Client: What surface does my minibinder cover on its target, AT16150p from Drosophilinae?

Target: MDDFDFSSPPPEVRTVHTHTLNDEQLKDCEAAFALFDDDNAKVIPIKLLRDCLRAVAHNPPENEIQDYITEIDTDGSGELYLSDFLYIMSKRYENLTVEDEVILAFKVFDKDGSGFIHENEFRQIMTEYGDEMEEDEIEEMIRDADANTELKIDYVRFVTMMMET

Starting binder: SRRQRLYNFLERRLARLWEVLEEALEELVEEDDEDEIEELAEEIEEILAMFVIVKAGILWVNGGGGDDEFFRRIRRIAFKVRRFLRRKRRR

Modelled complex:
């Protein structure tokens, strides 16, 4: 009988993940992570995972966030390494939802990364290239998206509401 | 009704966006000026984003439901354009 395995616990091992991001995806994800990595240590508190995902215009539900945390933080350190975030994003880009696609599309027009687009930009997105439209056709969408009339659309919130069943 | 008019508008816009995309892709293939290539690339990226947004509006007006094949097709077009641009820039 071999008794060796019970004399001491095995050391905890954190898997070092790889990523499959293309160059542009990689740059976006690194920039998002850097927003929270003041010391450029390539590690941040894992509680900031949702904030990192929002910085690249991804908004998964909380149960999905917890699943990622469980998969990544196997040593219980409470840390998120850059490599962990790049791995999560690789998996997400391989299987984007419709909601993810629509949020990313709005991000193309959010040149400043503010998380908002102005109502006039939304109107232009819908009418550019010469189609005539009745104003009431667009106004209904805008009214649903901008309940407080600040003339700016929080497009992550708008898309999330639009995709509810 | 208002919702039917919105649906009809969005469908016409989607069809128009296909025509605009085809024209932009033809221009991109034939363009040799680096500044014009970059402008066309930005325009094509915006056209593809408009596709996604308009299609989401159509799905929303019809009470939801997915069309994953449409969004995958748009992503494949974007990938092919990016690959073409990389090859053209190396020249």
């Amino acid at each position: 009988m071999d008794d060796f395995d019970f004399s001491s616990p095995p050391p905890e091992v954190r898997t070092v993940h790889t990523h499959t991001l293309n160059d542009e995806q990689l740059k976006d994800c690194e920039a998002a992570f850097a927003l929270f990595d003041d010391d450029n240590a390539k590690v941040i508190p894992i509680k900031l995972l949702r904030d990192c995902l929002r910085a690249v215009a991804h908004n998964p539900p909380e149960n999905e966030i917890q699943d990622y945390i469980t998969e990544i933080d196997t040593d219980g350190s409470g840390e998120l390494y850059l490599s962990d975030f790049l791995y999560i994003m690789s998996k997400r880009y391989e299987n984007l939802t419709v909601e993810d696609e629509v949020i990313l599309a709005f991000k193309v027009f959010d040149k400043d990364g503010s998380g908002f687009i102005h109502e006039n930009e939304f109107r232009q997105i819908m009418t550019e290239y010469g189609d005539e439209m009745e104003e009431d056709e667009i106004e209904e969408m805008i009214r649903d998206a901008d309940a407080n009339t600040e003339l700016k659309i929080d497009y992550v919130r708008f898309v999330t509401m639009m995709m509810e069943t | 009704s208002r919702r039917q008019r919105l649906y009809n508008f969005l469908e016409r816009r989607l069809a128009r966006l296909w025509e605009v995309l085809e024209e932009a892709l033809e221009e991109l293939v034939e363009e040799d000026d680096e500044d014009e290539i970059e402008e066309l690339a930005e325009e094509i990226e915006e056209i593809l984003a408009m596709f996604v947004i308009v299609k989401a509006g159509i799905l929303w007006v019809n009470g939801g439901g997915g069309d994953d094949e449409f969004f995958r097709r748009i992503r494949r077009i974007a990938f092919k354009v990016r690959r073409f641009l990389r090859r053209k820039r190396r020249r």

Consultant: Its three helices cover a largely helical, hydrophobic patch with an acidic rim. All structures and binding changes here are computed predictions, not observations.

Client: The first trial makes binder substitutions L6G, M50W and R75E. On the target, the leucine touches Glu137 and Met141, the methionine meets Phe109, Glu128 and Tyr129, and the arginine pairs with Glu101. Is the set positive, negative or null for affinity?

Consultant: Strongly negative, by prediction, so the start remains the baseline. No reliable bound arrangement emerges. Glycine may loosen helix 1, tryptophan may crowd the interface, and glutamate may repel target Glu101, but their effects can't be separated.

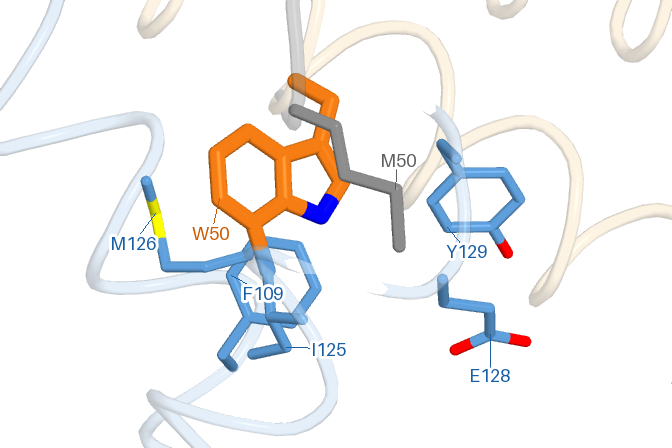
M50W near target Phe109 and Tyr129, with the old side chain gray, the new one orange and target residues blue. The close-ups each come from a single predicted structure, whose polar contacts are dashed; the text goes by what most predictions agree on, which may be fewer bonds.

Client: Binder Glu46 touches target Phe109 and pairs with Lys111, while binder Arg82 pairs with target Glu24. Does E46R with R82E strengthen the hold?

Consultant: Yes, predicted binding strengthens, making this the baseline. Both salt bridges go; Arg46 still touches target Phe109, and Glu82 meets target Asn22. These contacts don't explain the gain.

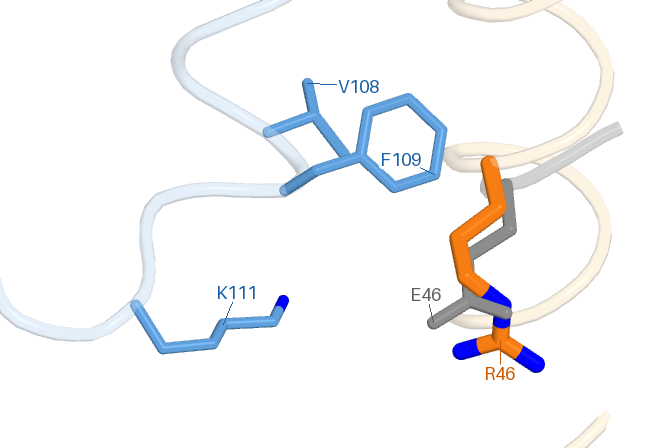
E46R beside target Val108, Phe109 and Lys111.

Client: Binder Phe9 rests against target Met126 and Met133, and binder Glu43 hydrogen-bonds to target Tyr129. Tell me whether F9Y with E43D binds better or worse.

Consultant: Neither; modelled binding looks about equal, so the baseline stays. Tyr9 hydrogen-bonds to the target backbone at Met126 and Asp131, while the shorter Asp43 has no lasting contact.

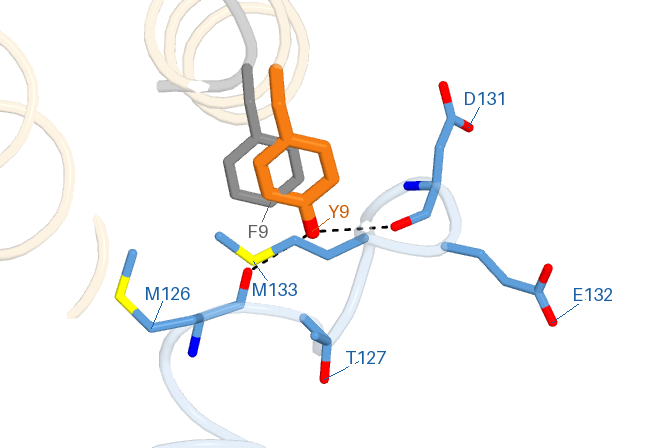
F9Y among target Met126, Asp131 and Met133.

Client: Arg13, on binder helix 1, hydrogen-bonds to the target backbone at Ile125, Met126 and Glu128. What is the net effect of R13Y?

Consultant: No net effect is predicted, and Arg13 stays. Tyrosine bonds to the backbone of target Ile125 and Tyr129, so another long hydrogen-bond donor can apparently stand in.

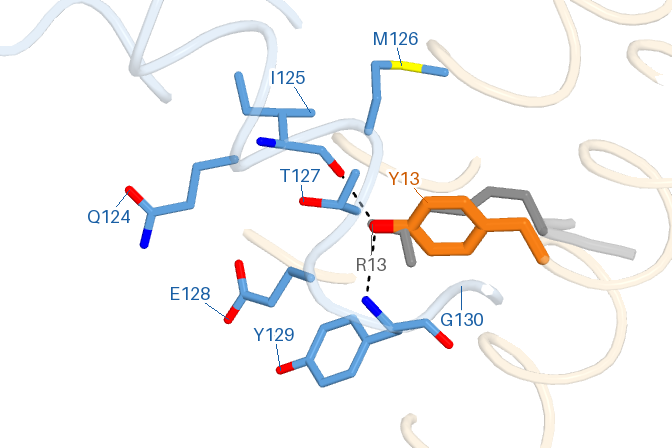
R13Y beside target Ile125, Met126 and Tyr129.

Client: I'm considering ordering F9Y alone, changing the ring against target Met126 and Met133. Does it bind better or worse?

Consultant: It's predicted to be about the same, and isn't kept. The backbone bonds to target Met126 and Asp131 reappear, but binder Arg5 loses its salt bridge to target Asp136. The new bonds may only repay the cost of stripping water from the hydroxyl.

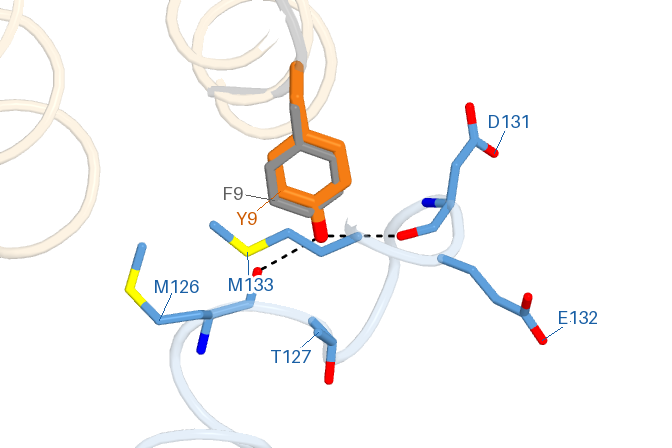
F9Y near target Met126 and Asp131, with the old binder overlaid on the new pose.

Client: Ile77, on binder helix 3, has no persistent target contact. How do you rate I77V for affinity?

Consultant: Null is the expectation, so the baseline holds. Valine doesn't engage the target either, which probably makes the lost methyl group unimportant.

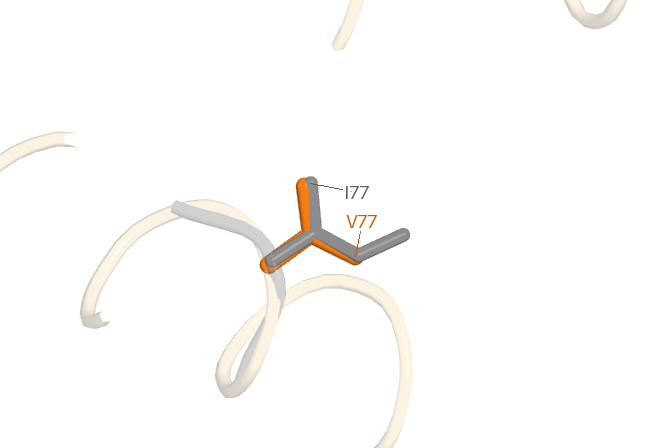
I77V, with no target residue near enough to draw.

Client: Binder Arg46 touches target Phe109, binder Arg83 has no stable partner, and binder Arg86 grazes target Asn22. Do R46E, R83Q and R86V together strengthen binding?

Consultant: Yes, in the prediction, and all three carry forward. Glu46 regains target Lys111. Gln83 bonds to the backbone of target Asp28 and touches Ala31 and Leu35, and Val86 also meets that leucine. Binder Arg76 now pairs with target Glu24 and Asp28. Helix 3 seems better seated, though no single substitution can take the credit.

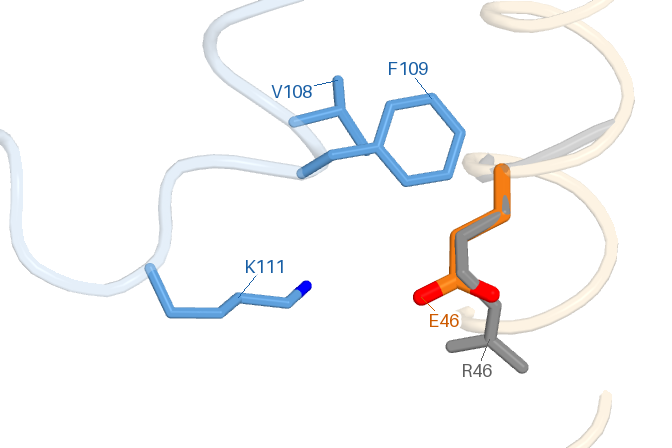
R46E near target Phe109 and Lys111, with the old binder overlaid on the new pose.

Client: On binder helix 2, Glu46 pairs with target Lys111, and the isoleucine at 53 nestles among target Ala105, Phe106, Phe109 and Ile125. Does E46I with I53L leave binding better or worse?

Consultant: Worse, as modelled, so neither is kept. Ile46 touches target Phe109 but cannot form the salt bridge, while Leu53 keeps the same neighbors. Either the lost charge or leucine's different branching could be responsible.

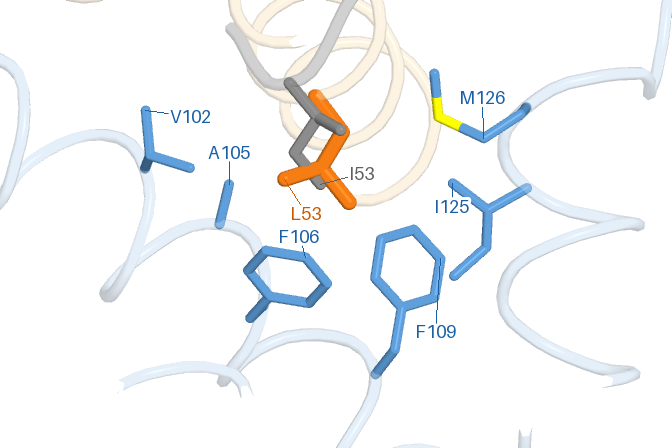
I53L among target Ala105, Phe106, Phe109 and Ile125.

Client: Binder Ala49 faces target Ala105, Val108 and Phe109; binder Met50 meets target Phe109, Ile125, Glu128 and Tyr129. What is the net effect of A49I with M50L?

Consultant: A large predicted loss, so the baseline stands. The binder can't be placed with confidence. Isoleucine may overfill an alanine-sized space, or leucine may lack methionine's flexible reach.

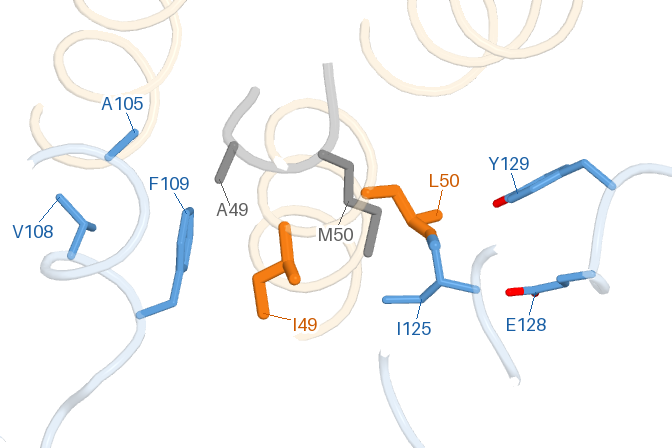
A49I and M50L against target Ala105, Val108, Phe109 and Tyr129.

Client: Phe79, on binder helix 3, contacts target Asp28, Val56, Ala57 and Tyr93. If I order F79V, should I expect better or worse binding?

Consultant: Better; computed binding improves, and this becomes the baseline. Valine keeps only target Asp28 and Val56, but binder Val86 now reaches target Phe36. The smaller side chain may let the helix settle, even though binder Arg75 ends up near the similarly charged target Arg92.

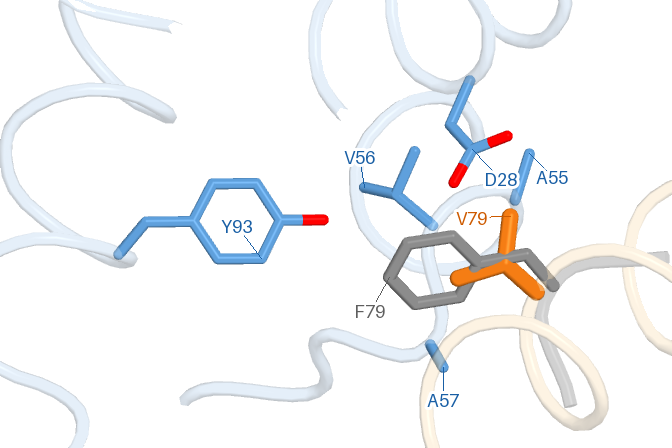
F79V near target Asp28, Val56, Ala57 and Tyr93.

Client: Binder Val52 touches target Val102 and Ala105, and binder Gly57 just brushes target Met141. Rate V52A with G57L for affinity.

Consultant: Most likely null, by prediction, so neither stays. Leu57 reaches target Met126, Met141, Phe158 and Met162, while Ala52 nearly loses its partners. Packing gained may offset packing lost.

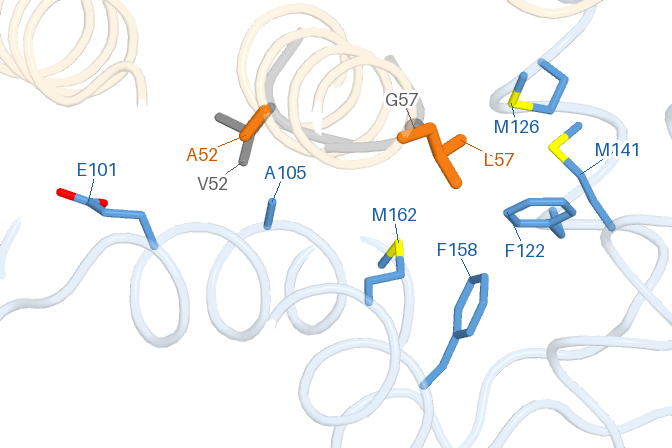
V52A and G57L near target Ala105, Met126, Met141 and Phe158.

Client: Gly66 lies in a binder loop without a regular target contact. Does G66V tighten the hold?

Consultant: No, predicted binding stays roughly where it was, and glycine remains. Valine touches target Val98, but that contact is probably too peripheral to matter.

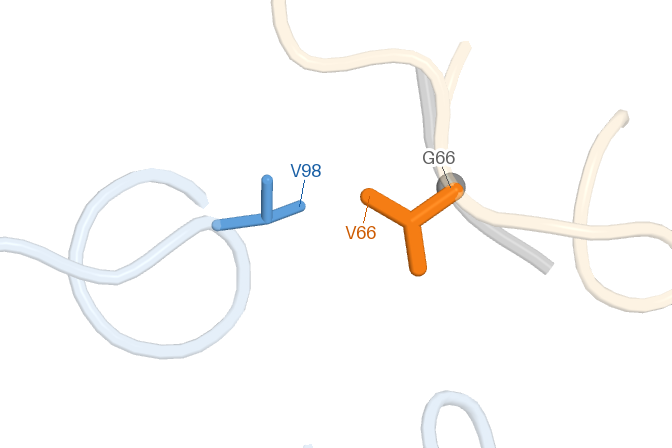
G66V beside target Val98.

Client: Binder Ala56 touches target Val102, and binder Gly57 skims target Met141. Tell me whether A56M with G57L is better or worse than the baseline.

Consultant: Neither; computed binding is about equal, and the baseline stays. Met56 adds target Phe106 and Met162, and Leu57 meets target Phe122, Met126 and Met141. However, binder Trp60 loses target Met141, so the added bulk may partly displace existing packing.

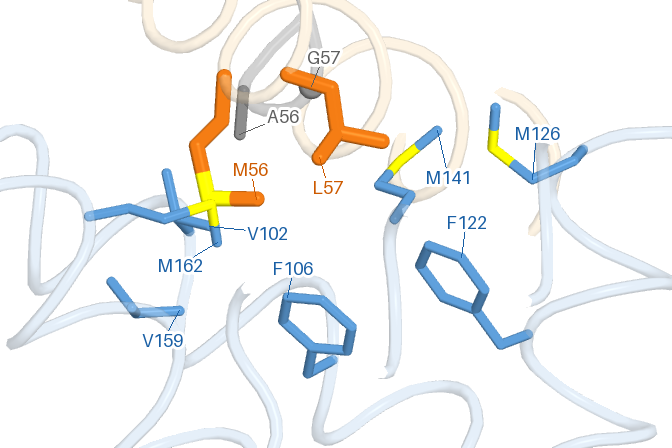
A56M and G57L among target Val102, Phe106, Phe122 and Met141.

Client: Binder Phe9 lies against target Met126, Thr127 and the loop from Asp131 to Met133; binder Arg72 pairs with target Glu24. What is the net effect of F9M with R72K?

Consultant: None is predicted, so neither carries forward. Met9 meets target Thr127, Glu134 and Ile138, and Lys72 loses the salt bridge. Position 9 seems adaptable, and that bridge may be dispensable.

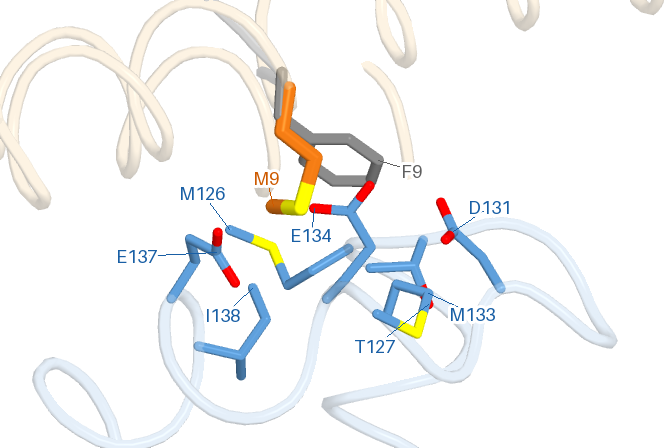
F9M near target Thr127, Met133, Glu134 and Ile138.

Client: I'm weighing an order for R13V, replacing the arginine bonded to the backbone of target Ile125, Met126 and Glu128. Better or worse?

Consultant: Far worse; predicted binding drops sharply, so Arg13 stays. Valine scarcely reaches target Ile125 and Tyr129, and binder Ile53 loses target Ile125. Since tyrosine is tolerated, the likely problem is a short side chain unable to hydrogen-bond.

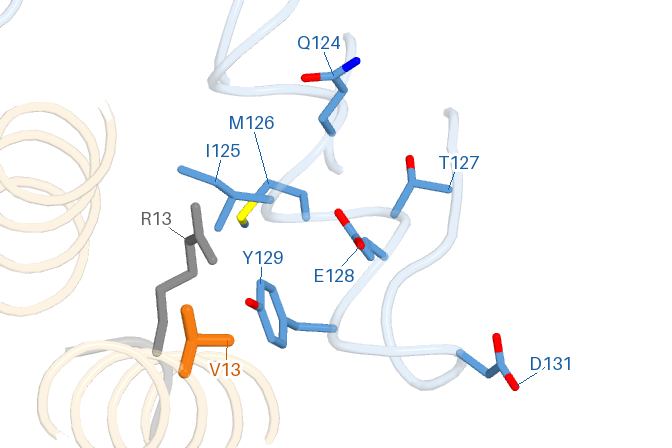
R13V beside target Ile125, Met126, Glu128 and Tyr129.

Client: Rate R13V, A56M and G57L together for affinity. The arginine holds that same backbone, the alanine touches target Val102, and the glycine grazes target Met141.

Consultant: Strongly negative, as computed, so the baseline is unchanged. Val13 touches target Tyr129, while Met56 and Leu57 spread across hydrophobic target residues including Phe106, Met141 and Phe158. That pair is neutral without R13V, which implicates the valine: extra packing apparently cannot replace the backbone bonds.

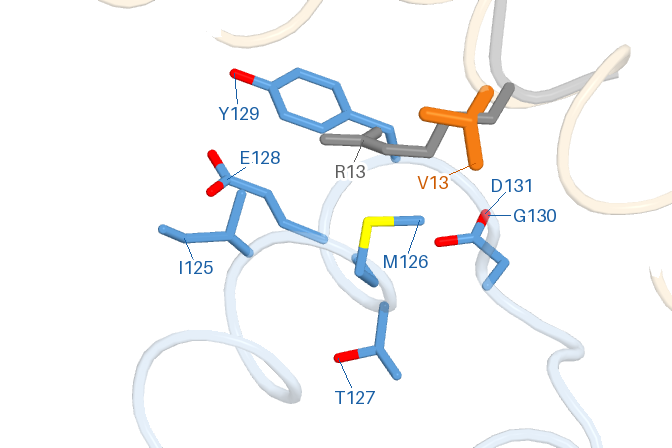
R13V near target Ile125, Glu128, Tyr129 and Gly130.

Client: Which design is best overall?

Consultant: The one carrying F79V, R82E, R83Q and R86V, all on helix 3, with Glu46 restored. It has a confidently modelled interface and is predicted to bind far better than the start.

Final binder: SRRQRLYNFLERRLARLWEVLEEALEELVEEDDEDEIEELAEEIEEILAMFVIVKAGILWVNGGGGDDEFFRRIRRIAVKVEQFLVRKRRR

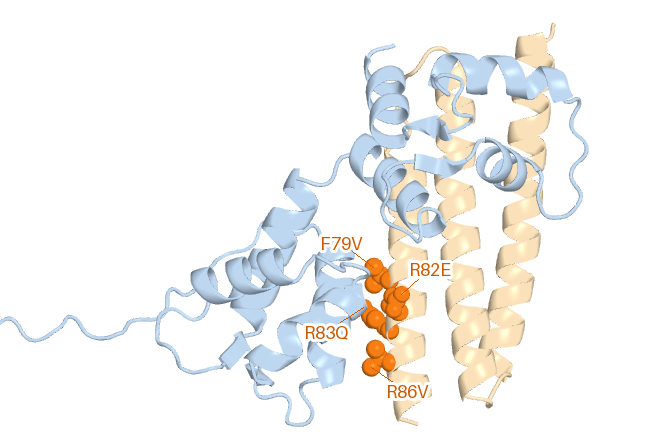
The final complex, with the target pale blue, the binder pale orange and side chains that differ from the start as orange spheres.

Client: So what does this target want from a binder?

Consultant: On binder helix 1, the predictions favor a long hydrogen-bond donor at 13, arginine or tyrosine, reaching the target backbone around Ile125. Position 9 accepts phenylalanine, tyrosine and apparently methionine.

On helix 2, they favor keeping small Ala49, flexible Met50 and branched Ile53 against the hydrophobic patch around target Phe109, with binder Glu46 facing target Lys111, though that evidence comes from combined substitutions.

On helix 3, they favor valine over phenylalanine at 79. In the final model, binder Glu82 pairs with target Arg54, binder Gln83 bonds to the target backbone at Asp28 and Ala55, and binder Val86 covers target Leu35 and Phe36.

Extra bulk at binder positions 56, 57 and 66 brings no predicted gain in these trials. The predictions argue against valine at 13, A49I with M50L, E46I with I53L, and the combination of L6G, M50W and R75E.